# Fitting a minibinder to an isochorismatase-like protein

The target was an isochorismatase-like domain-containing protein from the bacterial candidate phyla. Its binding site was made of loops and parts of strands, with hydrophobic side chains lying among polar ones and several arginines.

Target sequence: MATPEKTAVIVIDAQQEYFAPVGRMVLPDGPRAVKQIARVLEWARRRELPVFHIVHESYRPGATIFAPGSPALAIHPDATPVAGEPVITKHLPGSFTSTPLEQALRERGVERLIVTGFMTQMCVDTTTREAAHRGFQVTVLADATAAMDVRGPDGQVVPHDQVHRTHLGSLSGFLAEIKRAADVTG

Starting minibinder, 70 residues: SSDDDDDDDSPEGKYLRMWKLYIARFEFLLDNGLELTDFDDPDVQADFRAWLGDQFSDDDFNIFLSMVLR

The predicted pose of the binder on its target:
């Protein structure tokens, strides 16, 4: 697929907190997703597309999830930023809220976003909606994102794979295009 | 983007405190070997309240409960 010059890749919260053995919020599909993130990063770098890494950090005293100084805060090795790729810290689910992300994207003339990372139902969903409302064209990569189990309104657990499909389905069309990494990279 | 934005009464400060509580609940559940649905139990909710200590006001805690139990 030919990618317009005005495209950036966004990697959301690809942090060790979602992975064994150090993370407390281990995602069953995290390992598959981060391999696809690596594929997309290689592709983006060959094309010299901007890449933005988003990291979540909690400042709550005594926090043990996304905690400052924790090894779980670190970006997964397969998603390691390289020189020239900004790393933007956020403290809320949305990557645009209270961050310099929009300004950084606009300064580079970015109009299209390829969104990857974690979690499908939380930071990915929120960021996608934020981006769409700001006028960006968004593609979310289904196999480069992953979800966790959630509690449904009836009090029953919704398994992570159903959460994943449902959230992506809800985003599909008006808010975002849903693709696989291979559909972008060739 | 100040370090103390989460202590103010603005809508943004309140939202940040709710997010902190959301993450804290996962910490509490994991520390105690509990599942998401166990949080529906008022006794579990009370244990979480005590676990938080003085970090959050009762008003913020009650707002949080109304958000996550709906």
């Amino acid at each position: 697929m030919a990618t317009p010059e005005k495209t950036a890749v966004i990697v959301i919260d690809a942090q060790q907190e979602y992975f064994a053995p150090v993370g407390r919020m281990v995602l069953p599909d995290g390992p598959r997703a981060v391999k696809q993130i690596a594929r997309v990063l290689e592709w983006a770098r060959r094309r010299e597309l901007p890449v933005f890494h988003i990291v979540h950090e909690s400042y709550r005293p005594g926090a043990t999830i996304f905690a400052p100084g924790s090894p779980a805060l670190a970006i997964h090795p397969d998603a390691t930023p390289v020189a020239g790729e900004p790393v933007i810290t956020k403290h809320l689910p949305g990557s645009f809220t209270s961050t310099p992300l929009e300004q950084a994207l606009r300064e580079r003339g970015v109009e299209r976003l390829i969104v990857t990372g974690f979690m499908t139902q939380m930071c990915v969903d929120t960021t996608t909606r934020e981006a769409a409302h700001r006028g960006f064209q968004v593609t979310v990569l289904a196999d480069a994102t992953a979800a966790m189990d959630v509690r449904g309104p009836d009090g029953q657990v919704v398994p992570h794979d159903q959460v994943h499909r449902t959230h992506l389905g809800s985003l599909s069309g008006f808010l975002a295009e849903i693709k696989r990494a291979a559909d972008v990279t060739g | 983007s100040s370090d103390d934005d989460d202590d103010d009464d603005s809508p943004e400060g309140k939202y940040l405190r709710m997010w902190k509580l959301y993450i804290a609940r996962f910490e509490f559940l994991l520390d105690n070997g509990l599942e998401l649905t166990d949080f529906d139990d008022p006794d579990v909710q009370a244990d979480f309240r005590a676990w938080l200590g003085d970090q959050f006001s009762d008003d913020d805690f009650n707002i949080f409960l109304s958000m996550v139990l709906r």

The binder laid its first helix across the site, from the target's Leu92 at one end to its Arg24 at the other. Helix 2 met the target's Arg151, and a binder loop approached its Arg60. All structures and binding effects here were computed, not measured. Each mutant was made from the current lead, meaning the best design up to that point.

## Helix 1 and the surface from Leu92 to Arg60

The first mutant, Tyr15Glu + Phe26His, changed helix 1 residues that rested on the target's Leu92 and Met148, respectively. The calculation strongly disfavored it and could not place the binder reliably. Polar side chains probably suited these hydrophobic partners poorly, though either mutation could have been responsible.

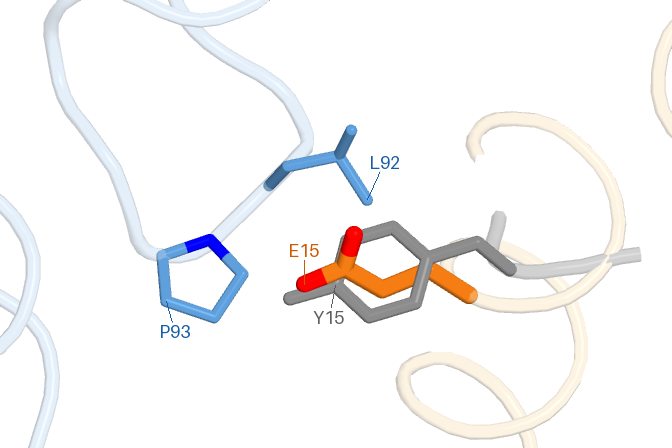
Tyr15Glu beside the target's Leu92 and Pro93, with the old side chain in gray, the new one in orange and target residues in blue. Here and below, any dashes link polar atoms that lie close in one sampled model; the discussion ignores those that don't recur across predictions.

Tyr22Gly removed a helix 1 ring that lay against the target's Met122. This too was heavily disfavored, with no dependable binding arrangement. Glycine offers nothing to cover a methionine and tends to loosen helices, and both effects may have mattered.

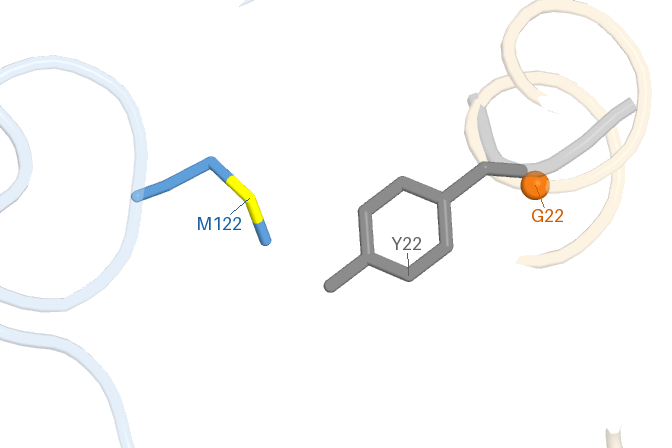
Tyr22Gly next to the target's Met122.

Lys20Glu reversed the charge of a helix 1 residue that leaned on the target's Arg60. It was strongly favored and became the current lead. The glutamate formed a salt bridge with Arg60 and hydrogen bonds to the target's Ser58 and the backbone of its Tyr59. Nearby, the binder's Leu16 reached Tyr59, although its Trp19 lost a hydrogen bond to the target's His91 backbone and its Ala24 left Arg60. Turning charge repulsion into attraction likely outweighed those losses.

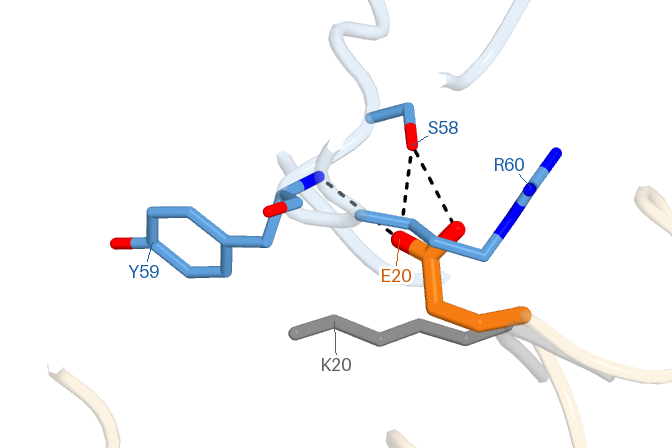
Lys20Glu with the target's Ser58, Tyr59 and Arg60.

Glu20Asn + Leu36Pro replaced that new glutamate along with a helix 2 leucine that sat on the target's Val150 and Arg151. The pair was disfavored. Asn20 still touched Arg60 but had neither the salt bridge nor the hydrogen bonds, while Pro36 only grazed Arg151. Either loss could explain the result, as could strain from a proline in a helix.

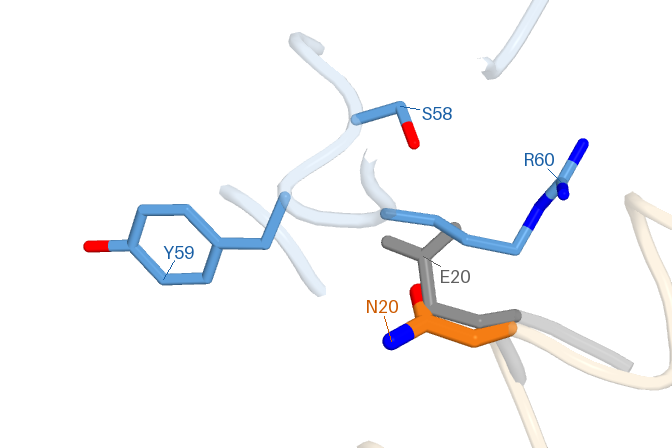
Glu20Asn facing the target's Ser58, Tyr59 and Arg60.

## Both ends of helix 1 and the binder's tail

Leu30Ala + Arg70Asn shortened a helix 1 leucine lying against the target's Arg24 and changed the binder's last residue, which skimmed the target's Arg151 and Pro153. The calculation was indifferent, and neither mutation was kept. Ala30 had only faint contact with Arg24, as did Asn70 with Pro153, suggesting that the leucine's packing was dispensable unless the two effects cancelled.

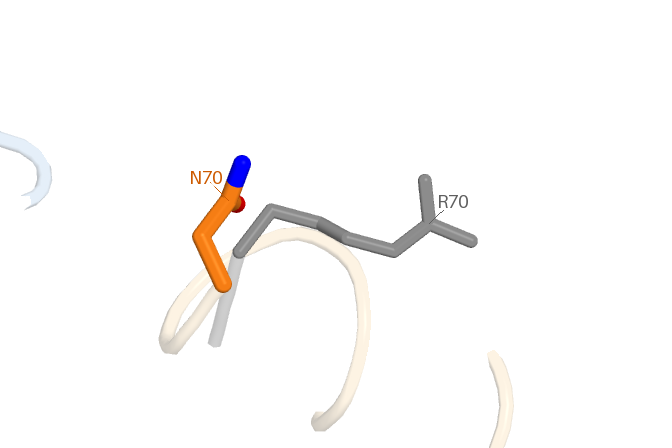
Arg70Asn, with no target residue close enough to draw.

Asn62Asp added a negative charge on helix 4, where the asparagine had no lasting contact with the target. It was neither favored nor disfavored, so the lead stood. The aspartate found no steady partner either, which probably explains the indifference.

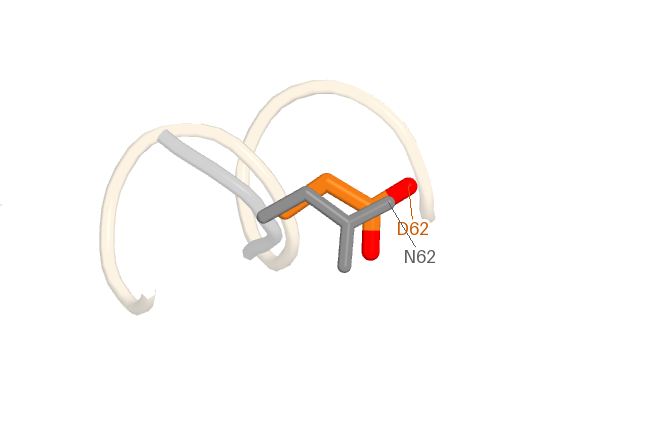
Asn62Asp, with no target residue within drawing range.

Next came Glu27Trp + Leu36Arg. On helix 1, Glu27 made a salt bridge to the target's Arg60 and nestled against its loop from Ala63 to Ile65, hydrogen bonding to the backbone and to Thr64. Leu36 covered the target's Val150 and Arg151. The mutant was strongly disfavored, and its position on the target became uncertain. Tryptophan could hardly reproduce a carboxylate's bonds, and Arg36 may have repelled Arg151, but the two effects could not be separated.

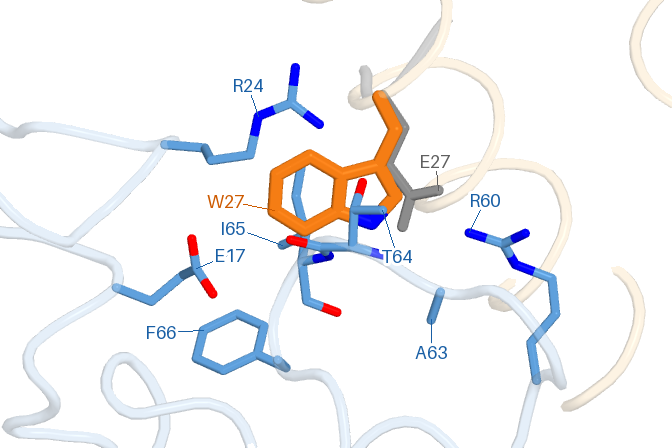
Glu27Trp laid onto the earlier design's pose, near target residues including Arg60, Ala63, Thr64 and Ile65.

Tyr15Leu + Arg70Asn exchanged the ring resting on the target's Leu92 and again replaced the terminal arginine near its Arg151 and Pro153. The calculation favored this combination, and both mutations entered the current lead. Leu15 kept the Leu92 contact, and Asn70 brushed Pro153. The binder's Glu12 gained a hydrogen bond to the target's Ser98, while its Glu27 lost the one to the Thr64 side chain. Because Arg70Asn had appeared in a neutral mutant, a better fit of leucine against leucine is a plausible cause, but neither mutation was tested alone.

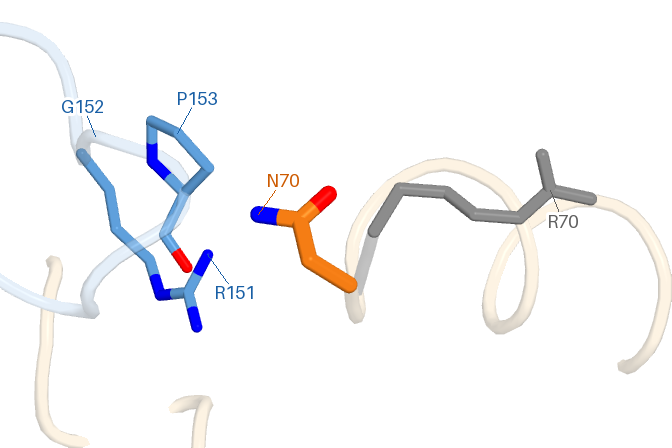
Arg70Asn near the target's Arg151, Gly152 and Pro153.

## Opposite the target's Arg60 and Arg24

Glu20Lys put lysine back in place of the glutamate bonded to the target's Ser58, Tyr59 and Arg60. The reversal was strongly disfavored. Lys20 lay against Tyr59 and Arg60 but formed no hydrogen bonds or salt bridge, supporting the idea that this spot rewarded complementary charge more than mere contact.

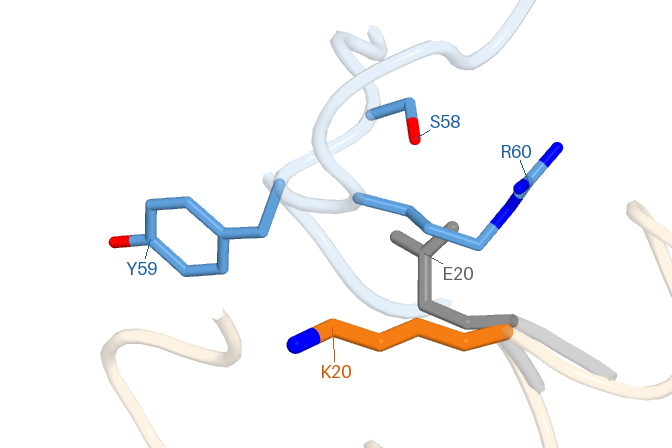
Glu20Lys alongside the target's Ser58, Tyr59 and Arg60.

Asp31His altered the helix 1 aspartate that formed a salt bridge with the target's Arg24. The calculation disfavored it by a wide margin. Histidine, usually uncharged, scarcely met the arginine, so the missing ion pair was the likely cost.

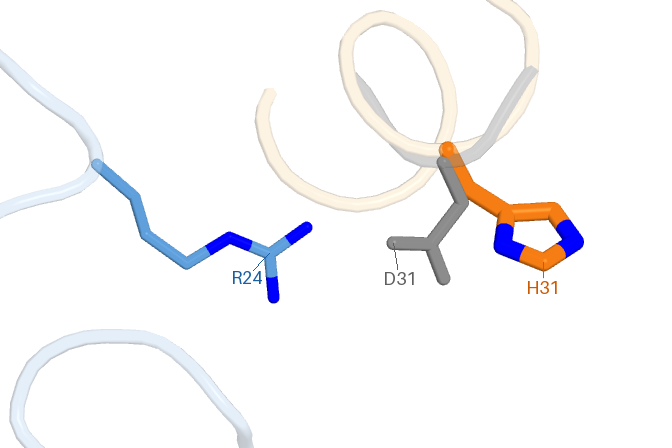
Asp31His opposite the target's Arg24.

Asp31Gln replaced the same partner of Arg24 with a longer, neutral amide. It was also strongly disfavored. Gln31 made only glancing contact with the target's Arg24 and Thr64, and the binder's Glu20 lost its packing against the target's Ser58. With two different polar replacements faring so poorly, the negative charge appeared to be what counted.

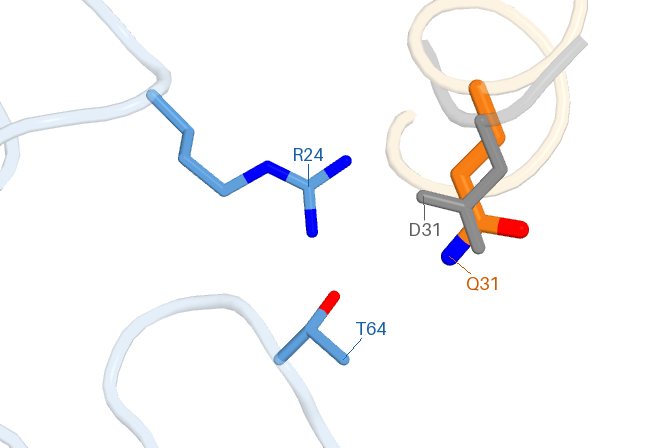
Asp31Gln with the target's Arg24 and Thr64.

Leu30Pro + Asn70Asp changed the leucine beside the target's Arg24 and the terminal residue that brushed its Pro153. This mutant was heavily disfavored and yielded no trustworthy model of the complex. Since alanine had been tolerated at position 30, disruption of helix 1 by proline seems the likeliest reason, although a contribution from Asp70 cannot be excluded.

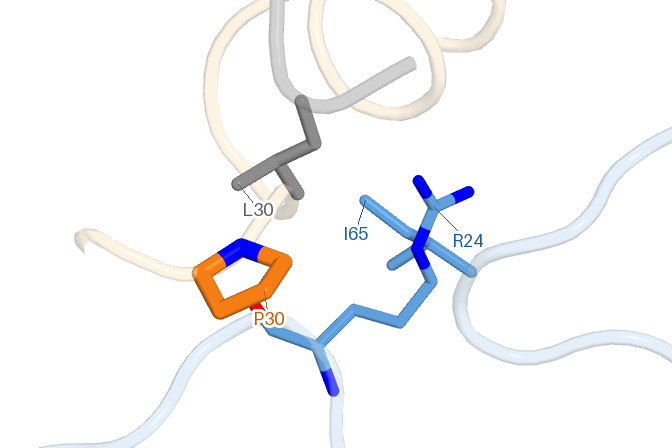
Leu30Pro laid onto the earlier design's pose, beside the target's Arg24 and Ile65.

## Hydrophobic side chains and the rim of the site

Met67Leu swapped a helix 4 residue that had no persistent target contact. The calculation showed no real preference, and methionine stayed. Leu67 also remained off the interface, and a new contact between the binder's Glu12 and the target's Leu92 brought no evident benefit.

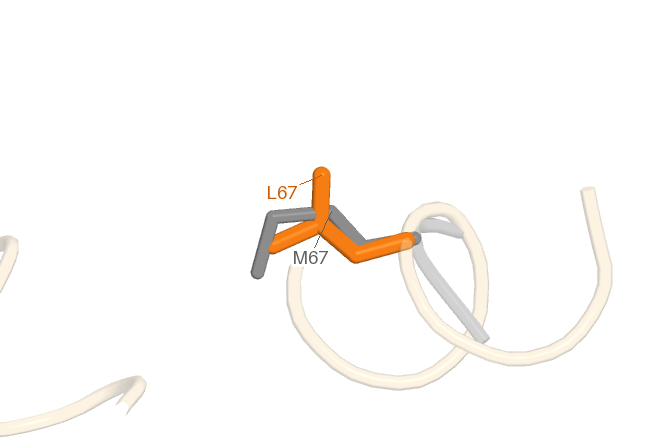
Met67Leu, with no target residue near enough to show.

Phe26Ile put a branched side chain where a ring had rested on the target's Met148. It came out about level with the current lead and was not adopted. Ile26 settled against the target's Met25 and Ile65 instead, while the binder's Leu36 traded the target's Arg151 for its Asp149. One hydrophobic arrangement apparently compensated for another.

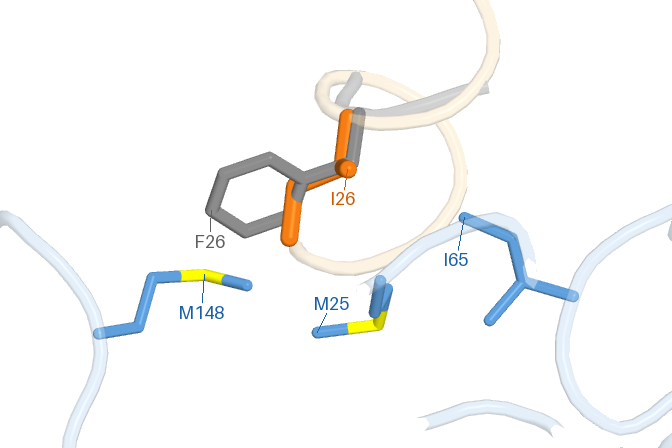
Phe26Ile among the target's Met25, Ile65 and Met148.

Tyr22Leu returned to the tyrosine covering the target's Met122. The mutation was disfavored. Leu22 hardly reached the methionine, and the binder's Asp40 lost its packing against the target's Arg151, although Phe26 gained contact with the target's Ile65. Taken with the glycine mutant, this suggested that position 22 needed the ring's reach as well as its hydrophobic surface.

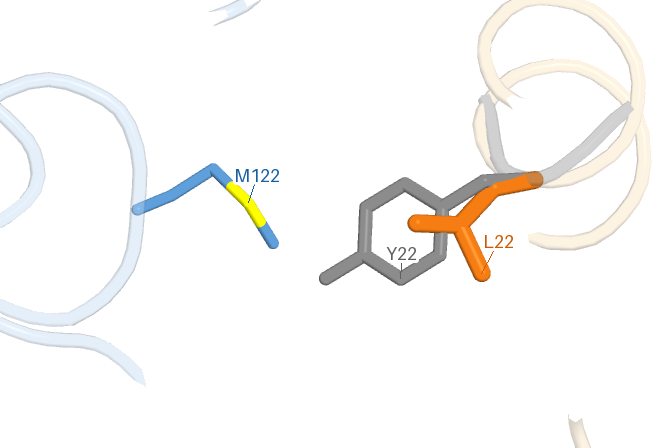
Tyr22Leu beside the target's Met122.

Thr37Tyr + Asn70Leu changed two rim residues. Thr37, on helix 2, lightly touched the target's Gly155 and Val157, and Asn70 grazed its Pro153. The calculation disfavored the pair. Leu70 now sat against Pro153, while Tyr37 only skimmed the target's Arg151 and Val157. These contacts did not explain the decline.

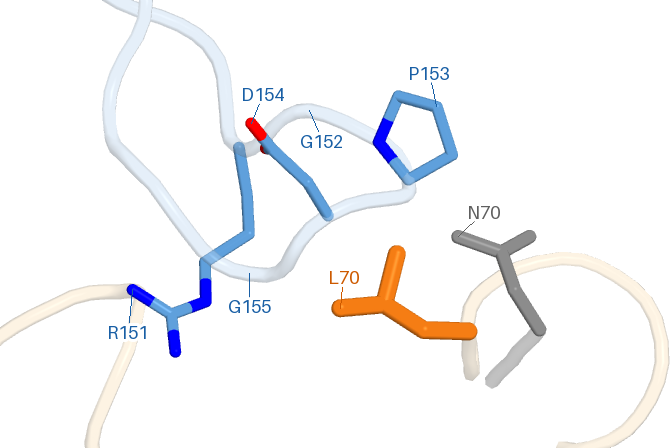
Asn70Leu near the target's stretch from Arg151 to Gly155, including Pro153.

Leu16Ser + Phe56Tyr altered a helix 1 leucine touching the target's Tyr59, His91 and Leu92, plus a loop phenylalanine lying on its Arg60. The result was essentially a tie, leaving the lead unchanged. Ser16 kept only slight contact with Tyr59 and Leu92, and Tyr56 stayed on Arg60. Elsewhere in the binder, Glu12 met Leu92, Glu27 regained its Thr64 hydrogen bond, and Gln55 moved its hydrogen bond from Arg60 to the target's Pro61 backbone. Such adjustments may have offset the lost packing.

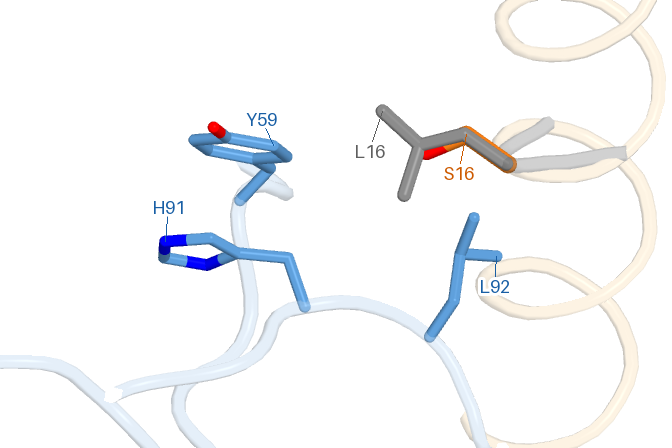
Leu16Ser with the target's Tyr59, His91 and Leu92.

Gln55Glu placed a charge on the loop residue that hydrogen bonded to the target's Arg60. The calculation favored neither version, so glutamine was retained. Glu55 formed a salt bridge with Arg60, but the binder's Glu20 lost its own. The two acids seemed to compete for the same arginine.

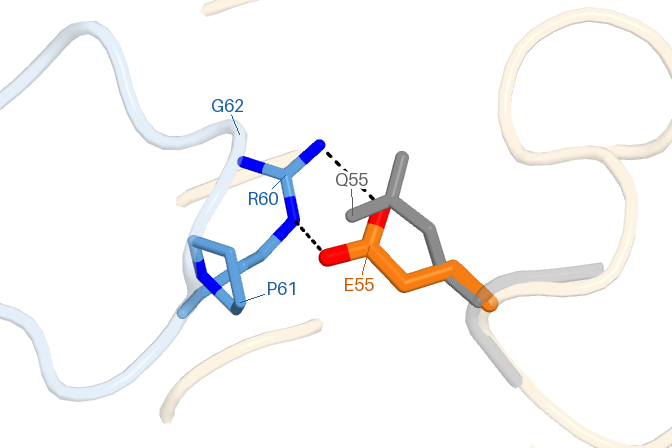
Gln55Glu beside the target's Arg60, Pro61 and Gly62.

## The whole interface

The best design overall carried Tyr15Leu + Lys20Glu + Arg70Asn. It was strongly favored over the starting minibinder, and its interface was predicted with confidence.

Final sequence: SSDDDDDDDSPEGKLLRMWELYIARFEFLLDNGLELTDFDDPDVQADFRAWLGDQFSDDDFNIFLSMVLN

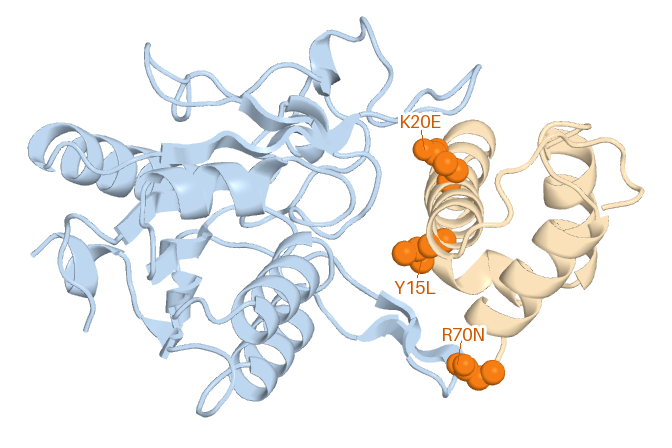
The final complex, with the target in pale blue, the binder in pale orange and side chains that differ from the start as orange spheres.

Against this target, the predictions favor a helix that offers acidic side chains to the arginines. The clearest cases are the binder's Glu20, facing the target's Ser58, Tyr59 and Arg60, and its Asp31, facing Arg24. The binder's Glu27 probably belongs with them, although it was only changed alongside another residue.

Around those charges, the predictions favor hydrophobic packing: tyrosine at binder position 22 over the target's Met122, either phenylalanine or isoleucine at 26, and probably leucine at 15 and 36. The binder's Trp19, Ile23 and Asp40 also sit in the modelled interface but were never varied. Positions 16, 30 and 56 appeared more forgiving, as did 62 and 67 away from the site.

The predictions argue against a positive charge at position 20, a neutral residue at 31, a smaller side chain at 22 and, less certainly, proline in the contacting helices. They also suggest little gain from offering another acid to the target's Arg60 once Glu20 and Glu27 already engage it.